Scientist: The target is a putative transmembrane protein from Burkholderiaceae, possibly one domain of it: MKQQDIKVGCIYTDGKAGLRRVTAAGPEYKLYDSQEETDCLQYEVVTSAAAGSVVERGKSVDGKPLAHSTRQSFAAWAKAEVPADQLEQKVAEFGAKRVKLTPPQATLMRTFDPADELKTGTHWCCEPDELRPARACQDKGLLAIDGEPGRGEHFEVKLTLLGIEVVRLMTTGVTVPA

The starting minibinder is: MDEEERHEVWAFQLLIRGLREYLESGGDEDVLRDRRRRYRRFARRHGLPEEQPFPPARDPDDVRRYYDYLRARAR

The two are predicted to dock like this:
């Protein structure tokens, strides 16, 4: 992106798996003391493509890693701005690619047929013998089990944004016999 | 949504799921038989008709057409 498009308070992506919020600007955010470039940024790492890809320079109020960059380097990394109301969706889209499922968990997640209305508010009926893999998927943040289902009972779940994106990735790669 | 309507939605979801599992198995009749049995148990428990809408498992192509029909109407 152009350097002039990088603004404090805005969120940017590399288009792959990185999400960063610019939190401040100023020469105090130099990477090292003898640096000639003074147009520098502090940013919050919302998500990153790889562990250890940035040098952590503290924590934000939300406990996320903070890092420093020149505006020039940041603009070279950035491919697009992400509107704040799309942040959760983008986090889910990037996060879903890193979710690993055991075979029972994958079997359960495939049952959520992506008719064109995968929504977080939709209740899905699960069979009694699916409770253990459903709890494991809930622990991974993919779904929420409604209430406290009894042994041998059908129960309901609601998918999270992350769960929906995991289902979409599975369905895109799966040919239903048609 | 009232209780009866909720259980009808569940019944539809279980039907769709059973048909998909049968098709993904390559037309394994044991899979469809198991799904019919599970559906009857569910229907009995919730006071729904126990006659299931599952087609006979004599032709996977008929089951595929039925599944595609149901899936299209669920949208």
């Amino acid at each position: 992106m152009k350097q002039q498009d990088i603004k404090v308070g805005c969120i940017y992506t590399d288009g792959k798996a990185g999400l960063r919020r610019v939190t401040a600007a100023g020469p105090e955010y130099k990477l090292y003391d003898s640096q000639e470039e003074t147009d520098c940024l502090q940013y919050e790492v919302v998500t990153s493509a790889a562990a250890g890809s940035v040098v952590e320079r503290g924590k934000s109020v939300d406990g996320k890693p903070l890092a420093h960059s020149t505006r020039q380097s940041f603009a070279a990394w950035a491919k697009a701005e992400v509107p704040a109301d799309q942040l959760e969706q983008k986090v889910a889209e990037f996060g879903a690619k890193r979710v690993k499922l055991t075979p029972p968990q994958a079997t359960l997640m495939r049952t959520f047929d992506p008719a064109d209305e995968l929504k977080t508010g939709t209740h899905w009926c699960c069979e009694p013998d699916e409770l253990r893999p459903a709890r494991a998927c809930q622990d991974k943040g993919l779904l929420a089990i409604d209430g406290e289902p009894g042994r041998g009972e059908h129960f309901e779940v609601k998918l999270t944004l992350l769960g929906i994106e995991v289902v979409r990735l599975m369905t895109t790669g799966v040919t239903v016999p048609a | 949504m009232d209780e009866e309507e909720r259980h009808e939605v569940w019944a539809f979801q279980l039907l769709i799921r059973g048909l998909r599992e049968y098709l993904e198995s390559g037309g394994d009749e044991d899979v469809l038989r198991d799904r019919r049995r599970r559906y009857r148990r569910f229907a009995r428990r919730h006071g729904l008709p126990e006659e299931q809408p599952f087609p006979p498992a004599r032709d996977p192509d008929d089951v595929r057409r039925y599944y595609d029909y149901l899936r299209a109407r669920a949208r």

Colleague: All structures and outcomes here are computed predictions, not laboratory measurements.

Scientist: What happens with the binder swaps R20N, F42E and Y67E, one in each helix?

Colleague: The calculation disfavors them. Originally, binder Arg20 hydrogen-bonds to the backbone of target Arg110 and Thr111, binder Phe42 rests against target His154, and binder Tyr67 grazes target Asp113. Afterward the binder cannot be placed reliably. Lost reach, lost packing or repulsion between acids could each contribute.

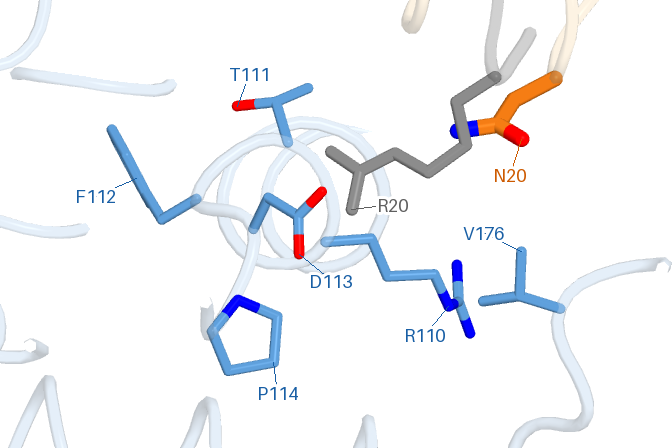
R20N is overlaid on the earlier pose, with the old side chain gray, the new one orange, and target residues including Arg110 and Thr111 blue. Here and below, any dashes link polar atoms that lie close in one sampled model; only those that persist from model to model count as bonds in the text.

Scientist: From the start again, what about R6K and R20H in helix 1, with R35D in helix 2?

Colleague: These are predicted to destabilize the complex, leaving no dependable binding arrangement. Binder Arg6 and Arg35 start out in salt bridges with target Glu156 and Glu127, respectively. Aspartate may repel the latter, and histidine may miss the target backbone that binder Arg20 reaches, but the effects are inseparable.

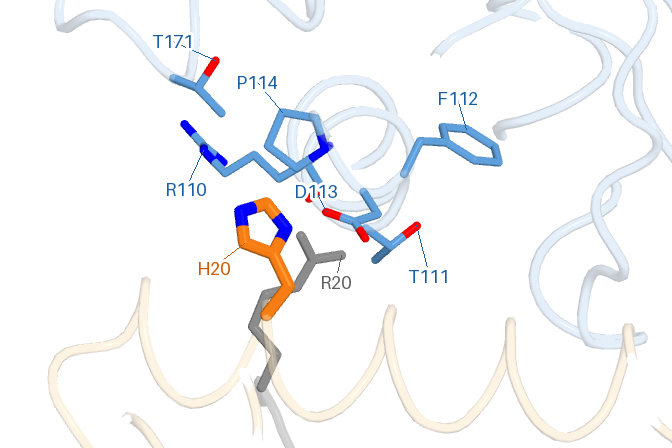
R20H is shown near target Arg110, Thr111 and Asp113.

Scientist: And R58D, in a binder loop?

Colleague: The prediction is essentially unchanged. Neither side chain holds a target contact. The binder adopts a different pose without any advantage, so the start remains the working design.

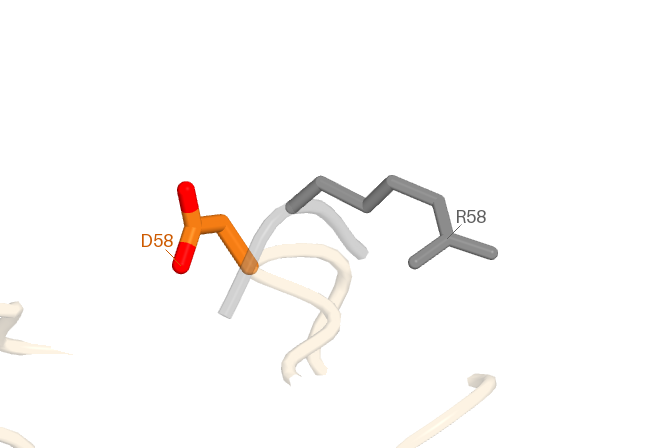
R58D is shown with the old binder overlaid on the new pose and no target residue nearby.

Scientist: How do E4R and E8R in helix 1 fare alongside D68Y in helix 3?

Colleague: They are strongly favored by the calculation, and all three enter the working design. Binder Asp68 has no stable partner, whereas tyrosine hydrogen-bonds to the backbone of target Val176 and lies against target Pro177 and Ala178. Binder Arg45 also gains contact with target Glu153. An aromatic ring suits a proline surface, which may explain the gain. Binder positions 4 and 8 make no steady contact before or after, though their charge reversal could also matter.

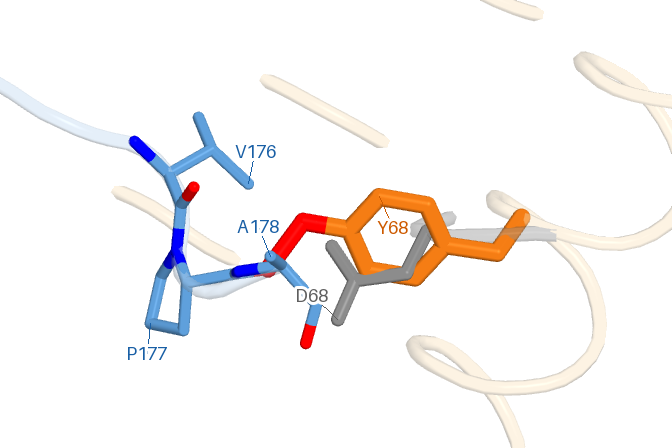
D68Y is shown beside target Val176, Pro177 and Ala178.

Scientist: On that background, what does R20P do?

Colleague: It is predicted to destabilize the complex. Binder Arg20 bonds to the target backbone and here also pairs with target Asp113. Proline keeps none of this, and the binder sits differently. Proline cannot donate hydrogen bonds and may also distort helix 1.

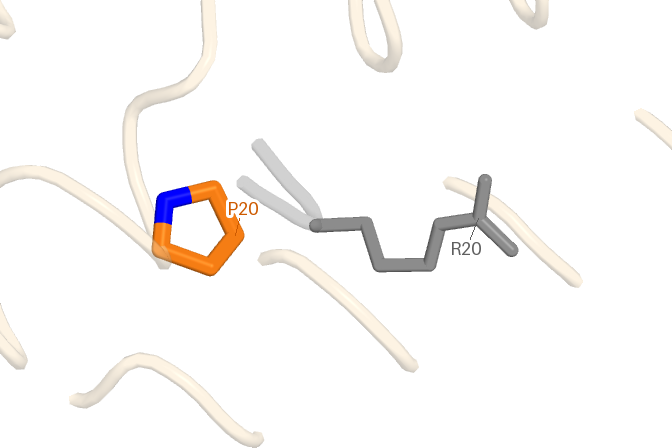
R20P is shown with the old binder overlaid on the new pose and no target residue nearby.

Scientist: What about P56E, in the binder loop?

Colleague: The calculation favors it, so it joins the working design. Neither residue contacts the target steadily, but the pose shifts. Binder Ile16 now meets target Trp124, while binder Arg17 gains a hydrogen bond to target Thr111 and packing against target Phe112. In exchange, binder Arg20 and Arg45 lose bonds to the backbone of target Thr111 and Gly152, and binder Arg35 parts from target Glu127. The contacts do not reveal why this swap causes the shift.

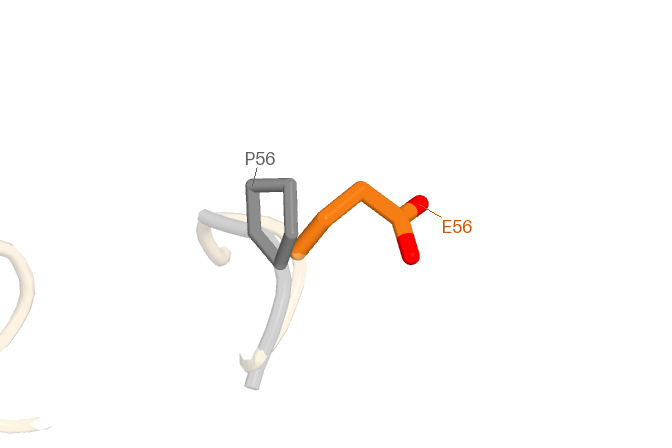
P56E is shown with the old binder overlaid on the new pose and no target residue nearby.

Scientist: How does L14V in helix 1 compare?

Colleague: It is heavily disfavored by the calculation. Binder Leu14 nestles against target Cys125, Glu127 and His154, while valine only brushes the first two. Binder Arg20 also loses its bond to target Arg110, and binder Arg35 its salt bridge to target Glu130. Valine is probably too short to fill the space.

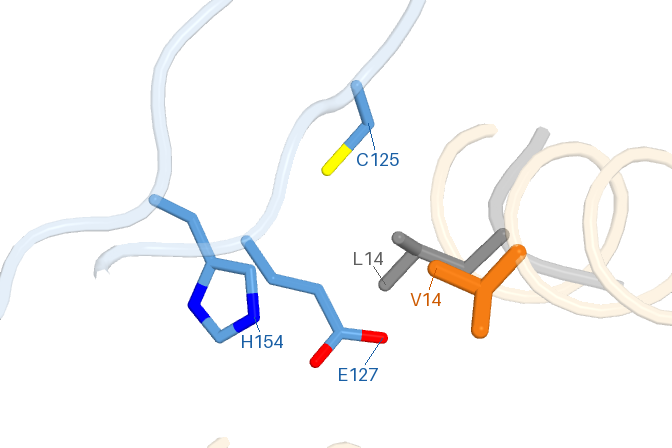
L14V is shown with target Cys125, Glu127 and His154.

Scientist: And R17H, a turn further along?

Colleague: That is predicted to destabilize the complex greatly. Binder Arg17 hydrogen-bonds to target Thr111 and the Cys125 backbone, pairs with target Glu130, and lies against target Phe112, Trp124 and Cys126. With histidine, no trustworthy pose emerges. A shorter, mostly neutral side chain presumably cannot span those partners.

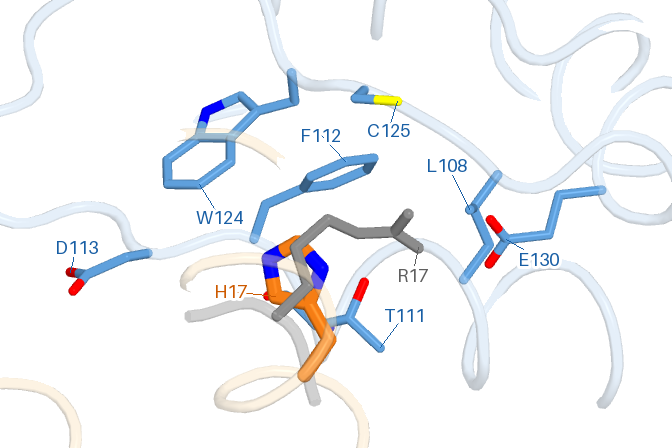
R17H is overlaid on the earlier pose near target Thr111, Trp124 and Glu130.

Scientist: What comes of Q13M in helix 1 with R45M in helix 2?

Colleague: The calculation strongly disfavors the pair. Binder Gln13 hydrogen-bonds to the backbone of target His123 and Cys125. Methionine preserves the packing against target Trp124 and Cys125 but lacks an amide to make those bonds. Binder position 45 loses only a glancing contact with target Gly152. The pose shifts, restoring binder Arg35's bridge to target Glu127 but costing contacts at binder Leu14, Ile16 and Arg17. The missing amide is the likelier cause, though neither swap is tested alone.

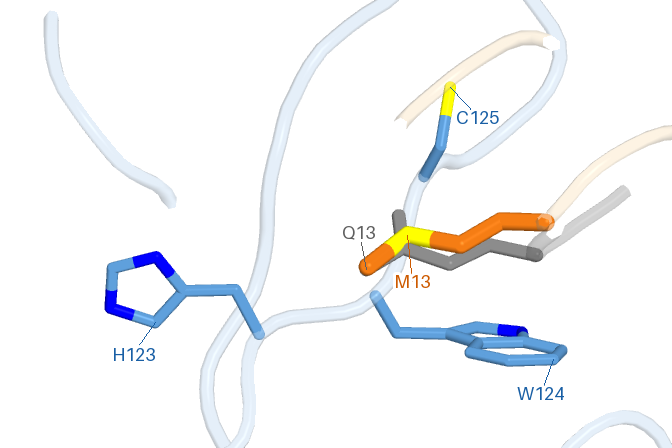
Q13M is shown beside target His123, Trp124 and Cys125.

Scientist: What about the neighboring swaps R20Q and E21D?

Colleague: A large destabilization is predicted. In the working design, binder Arg20 hydrogen-bonds to target Thr171 and the backbone of target Arg110 and Phe112, while binder Glu21 leans on target Thr111. The variant's placement is uncertain. Both replacements are shorter and may fall short of those partners.

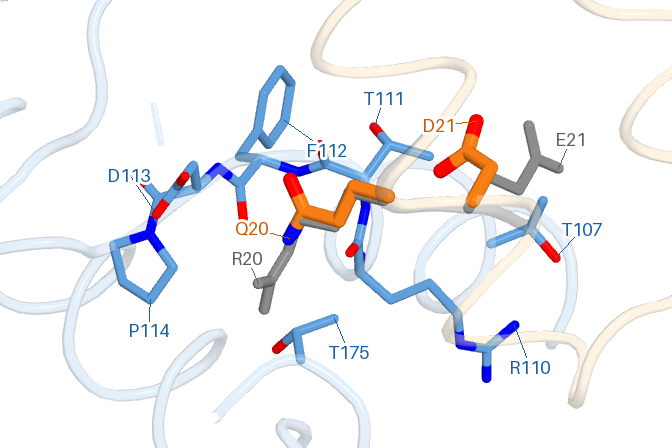
R20Q and E21D are overlaid on the earlier pose near target Arg110, Thr111 and Phe112.

Scientist: And L14Y together with F42Q?

Colleague: This design is sharply disfavored by the calculation and has no reliable pose. Binder Leu14 and Phe42 both press against target His154. Tyrosine may crowd that spot, and glutamine offers less nonpolar surface, so either could be responsible.

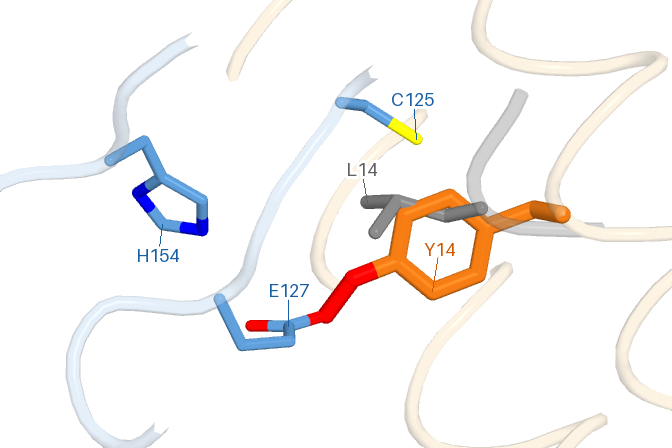
L14Y is shown with target Cys125, Glu127 and His154.

Scientist: What does W10L do in helix 1?

Colleague: It is predicted to destabilize the complex severely. Binder Trp10 covers target Cys125, His154 and Glu156, and hydrogen-bonds to that glutamate. With leucine the binding geometry is unresolved, plausibly because both the broad ring and its hydrogen-bond donor are gone.

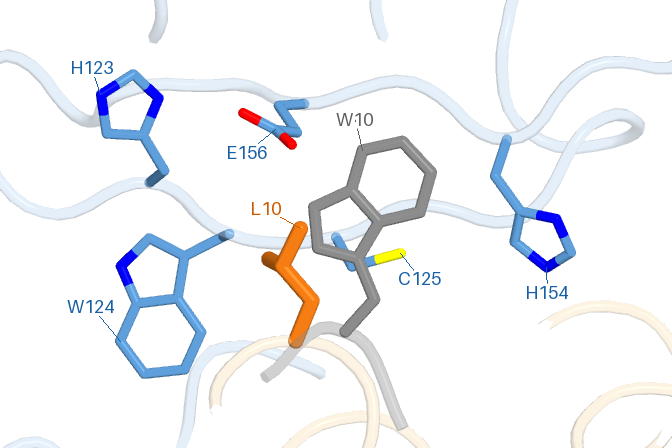
W10L is shown near target Cys125, His154 and Glu156.

Scientist: How about R17L, R38H and Y67K, across the three helices?

Colleague: The calculation disfavors them by a wide margin, and the binder docks differently. Binder Leu17 retains none of arginine's network. Binder position 38 trades salt bridges with target Glu127 and Asp129 for contact with target Cys125, and binder position 67 loses its hydrogen bond to target Asp113. Any of these polar losses could matter.

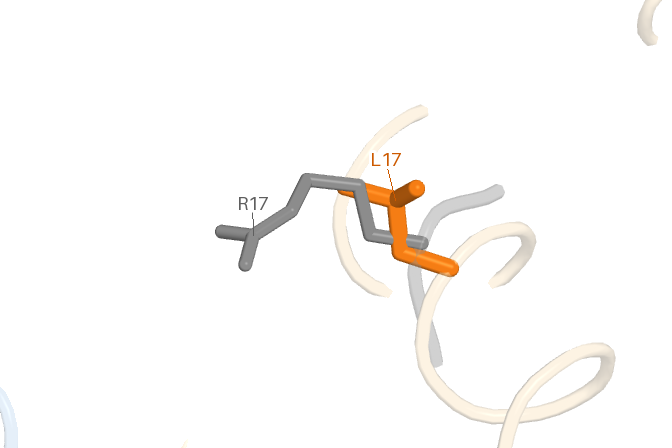
R17L is shown with the old binder overlaid on the new pose and no target residue nearby.

Scientist: And R17D with E21S?

Colleague: Together they are predicted to be strongly destabilizing. The pose changes, and both binder positions let go of the target, including their shared partner, Thr111. Aspartate could repel target Glu130, but histidine and leucine at binder position 17 also appear in disfavored designs, suggesting a need for arginine's combination of reach and charge.

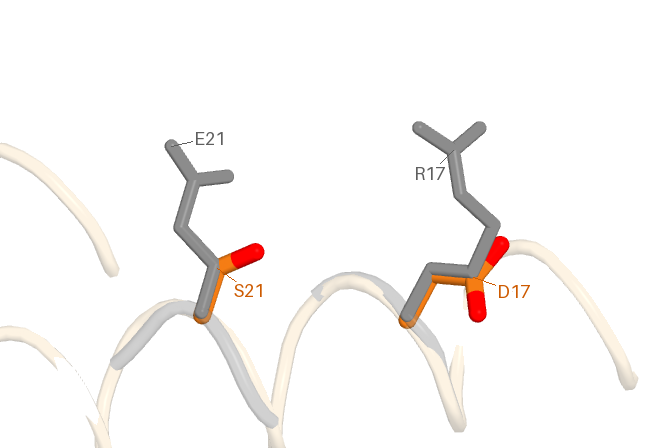
R17D and E21S are shown with the old binder overlaid on the new pose and no target residue nearby.

Scientist: What happens with F12L and E21A, both in helix 1?

Colleague: They are predicted to stabilize the complex, and both join the working design. Binder position 12 has no lasting target contact either way, and binder Ala21 only skims target Thr111, where glutamate makes fuller contact. The contacts do not explain the gain. Alanine's preference for helices might help, but neither swap is isolated.

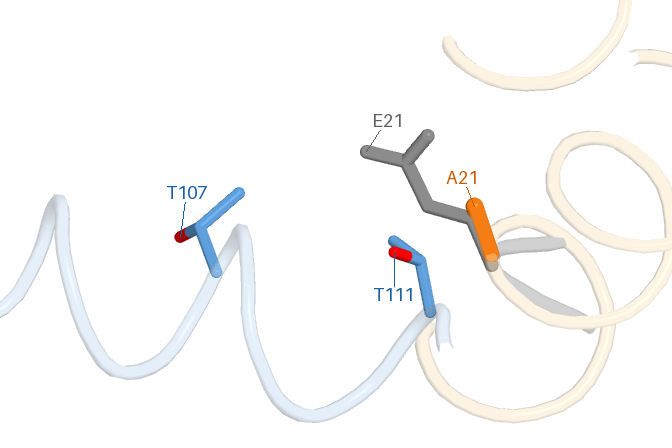
E21A is shown near target Thr107 and Thr111.

Scientist: From there, what about R20E, F42R and Y68Q?

Colleague: These are strongly disfavored by the calculation, with no credible placement. Beforehand, binder Arg20 bonds to the target backbone, binder Phe42 meets target His154, and binder Tyr68 bonds to the backbone of target Thr175 while covering target Pro177. The swaps remove two aromatic rings and would put an acid near target Asp113, all plausible costs.

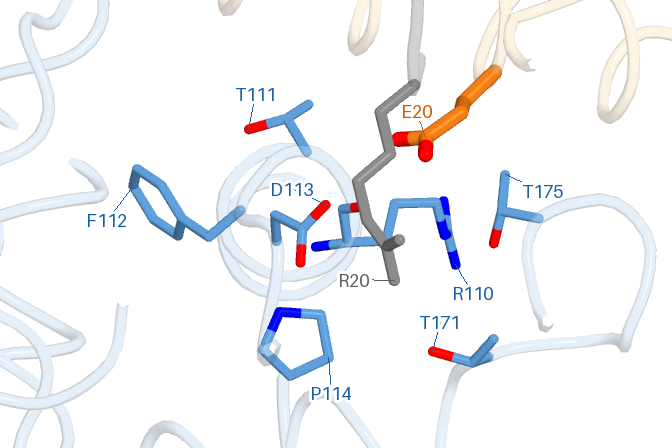
R20E is overlaid on the earlier pose near target Arg110, Phe112, Asp113 and Thr171.

Scientist: Which design comes out best overall?

Colleague: The one carrying E4R, E8R, F12L, E21A, P56E and D68Y. The calculation greatly favors it over the start and models its interface with confidence: MDERERHRVWALQLLIRGLRAYLESGGDEDVLRDRRRRYRRFARRHGLPEEQPFPEARDPDDVRRYYYYLRARAR

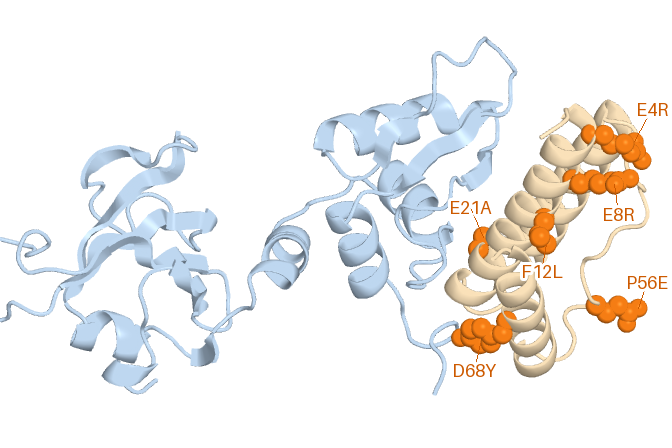
The final complex has the target pale blue and the binder pale orange, with side chains changed from the start as orange spheres.

Scientist: So what does this target want from a binder?

Colleague: The predictions favor a first helix that combines close packing with hydrogen bonds to the target backbone. Single swaps support a broad aromatic at binder Trp10 and a well-fitted aliphatic at Leu14, both against target Cys125 and His154. They also support long, positive donors at binder Arg17 and Arg20, around target Thr111, with the former reaching target Glu130.

Evidence elsewhere comes from combined swaps and is less direct. It favors an amide at binder Gln13, an aromatic at binder Phe42, and positive binder Arg35 and Arg38 facing the target's acidic Glu127, Asp129 and Glu130. On helix 3, it favors binder Tyr67 by target Asp113 and binder Tyr68 against target Pro177.

The predictions argue against shortening these side chains, removing their hydrogen-bond donors, facing target acids with more acids, or putting proline in helix 1. The favored swaps leave the central contact residues intact and fall at the rim of the interface or outside it.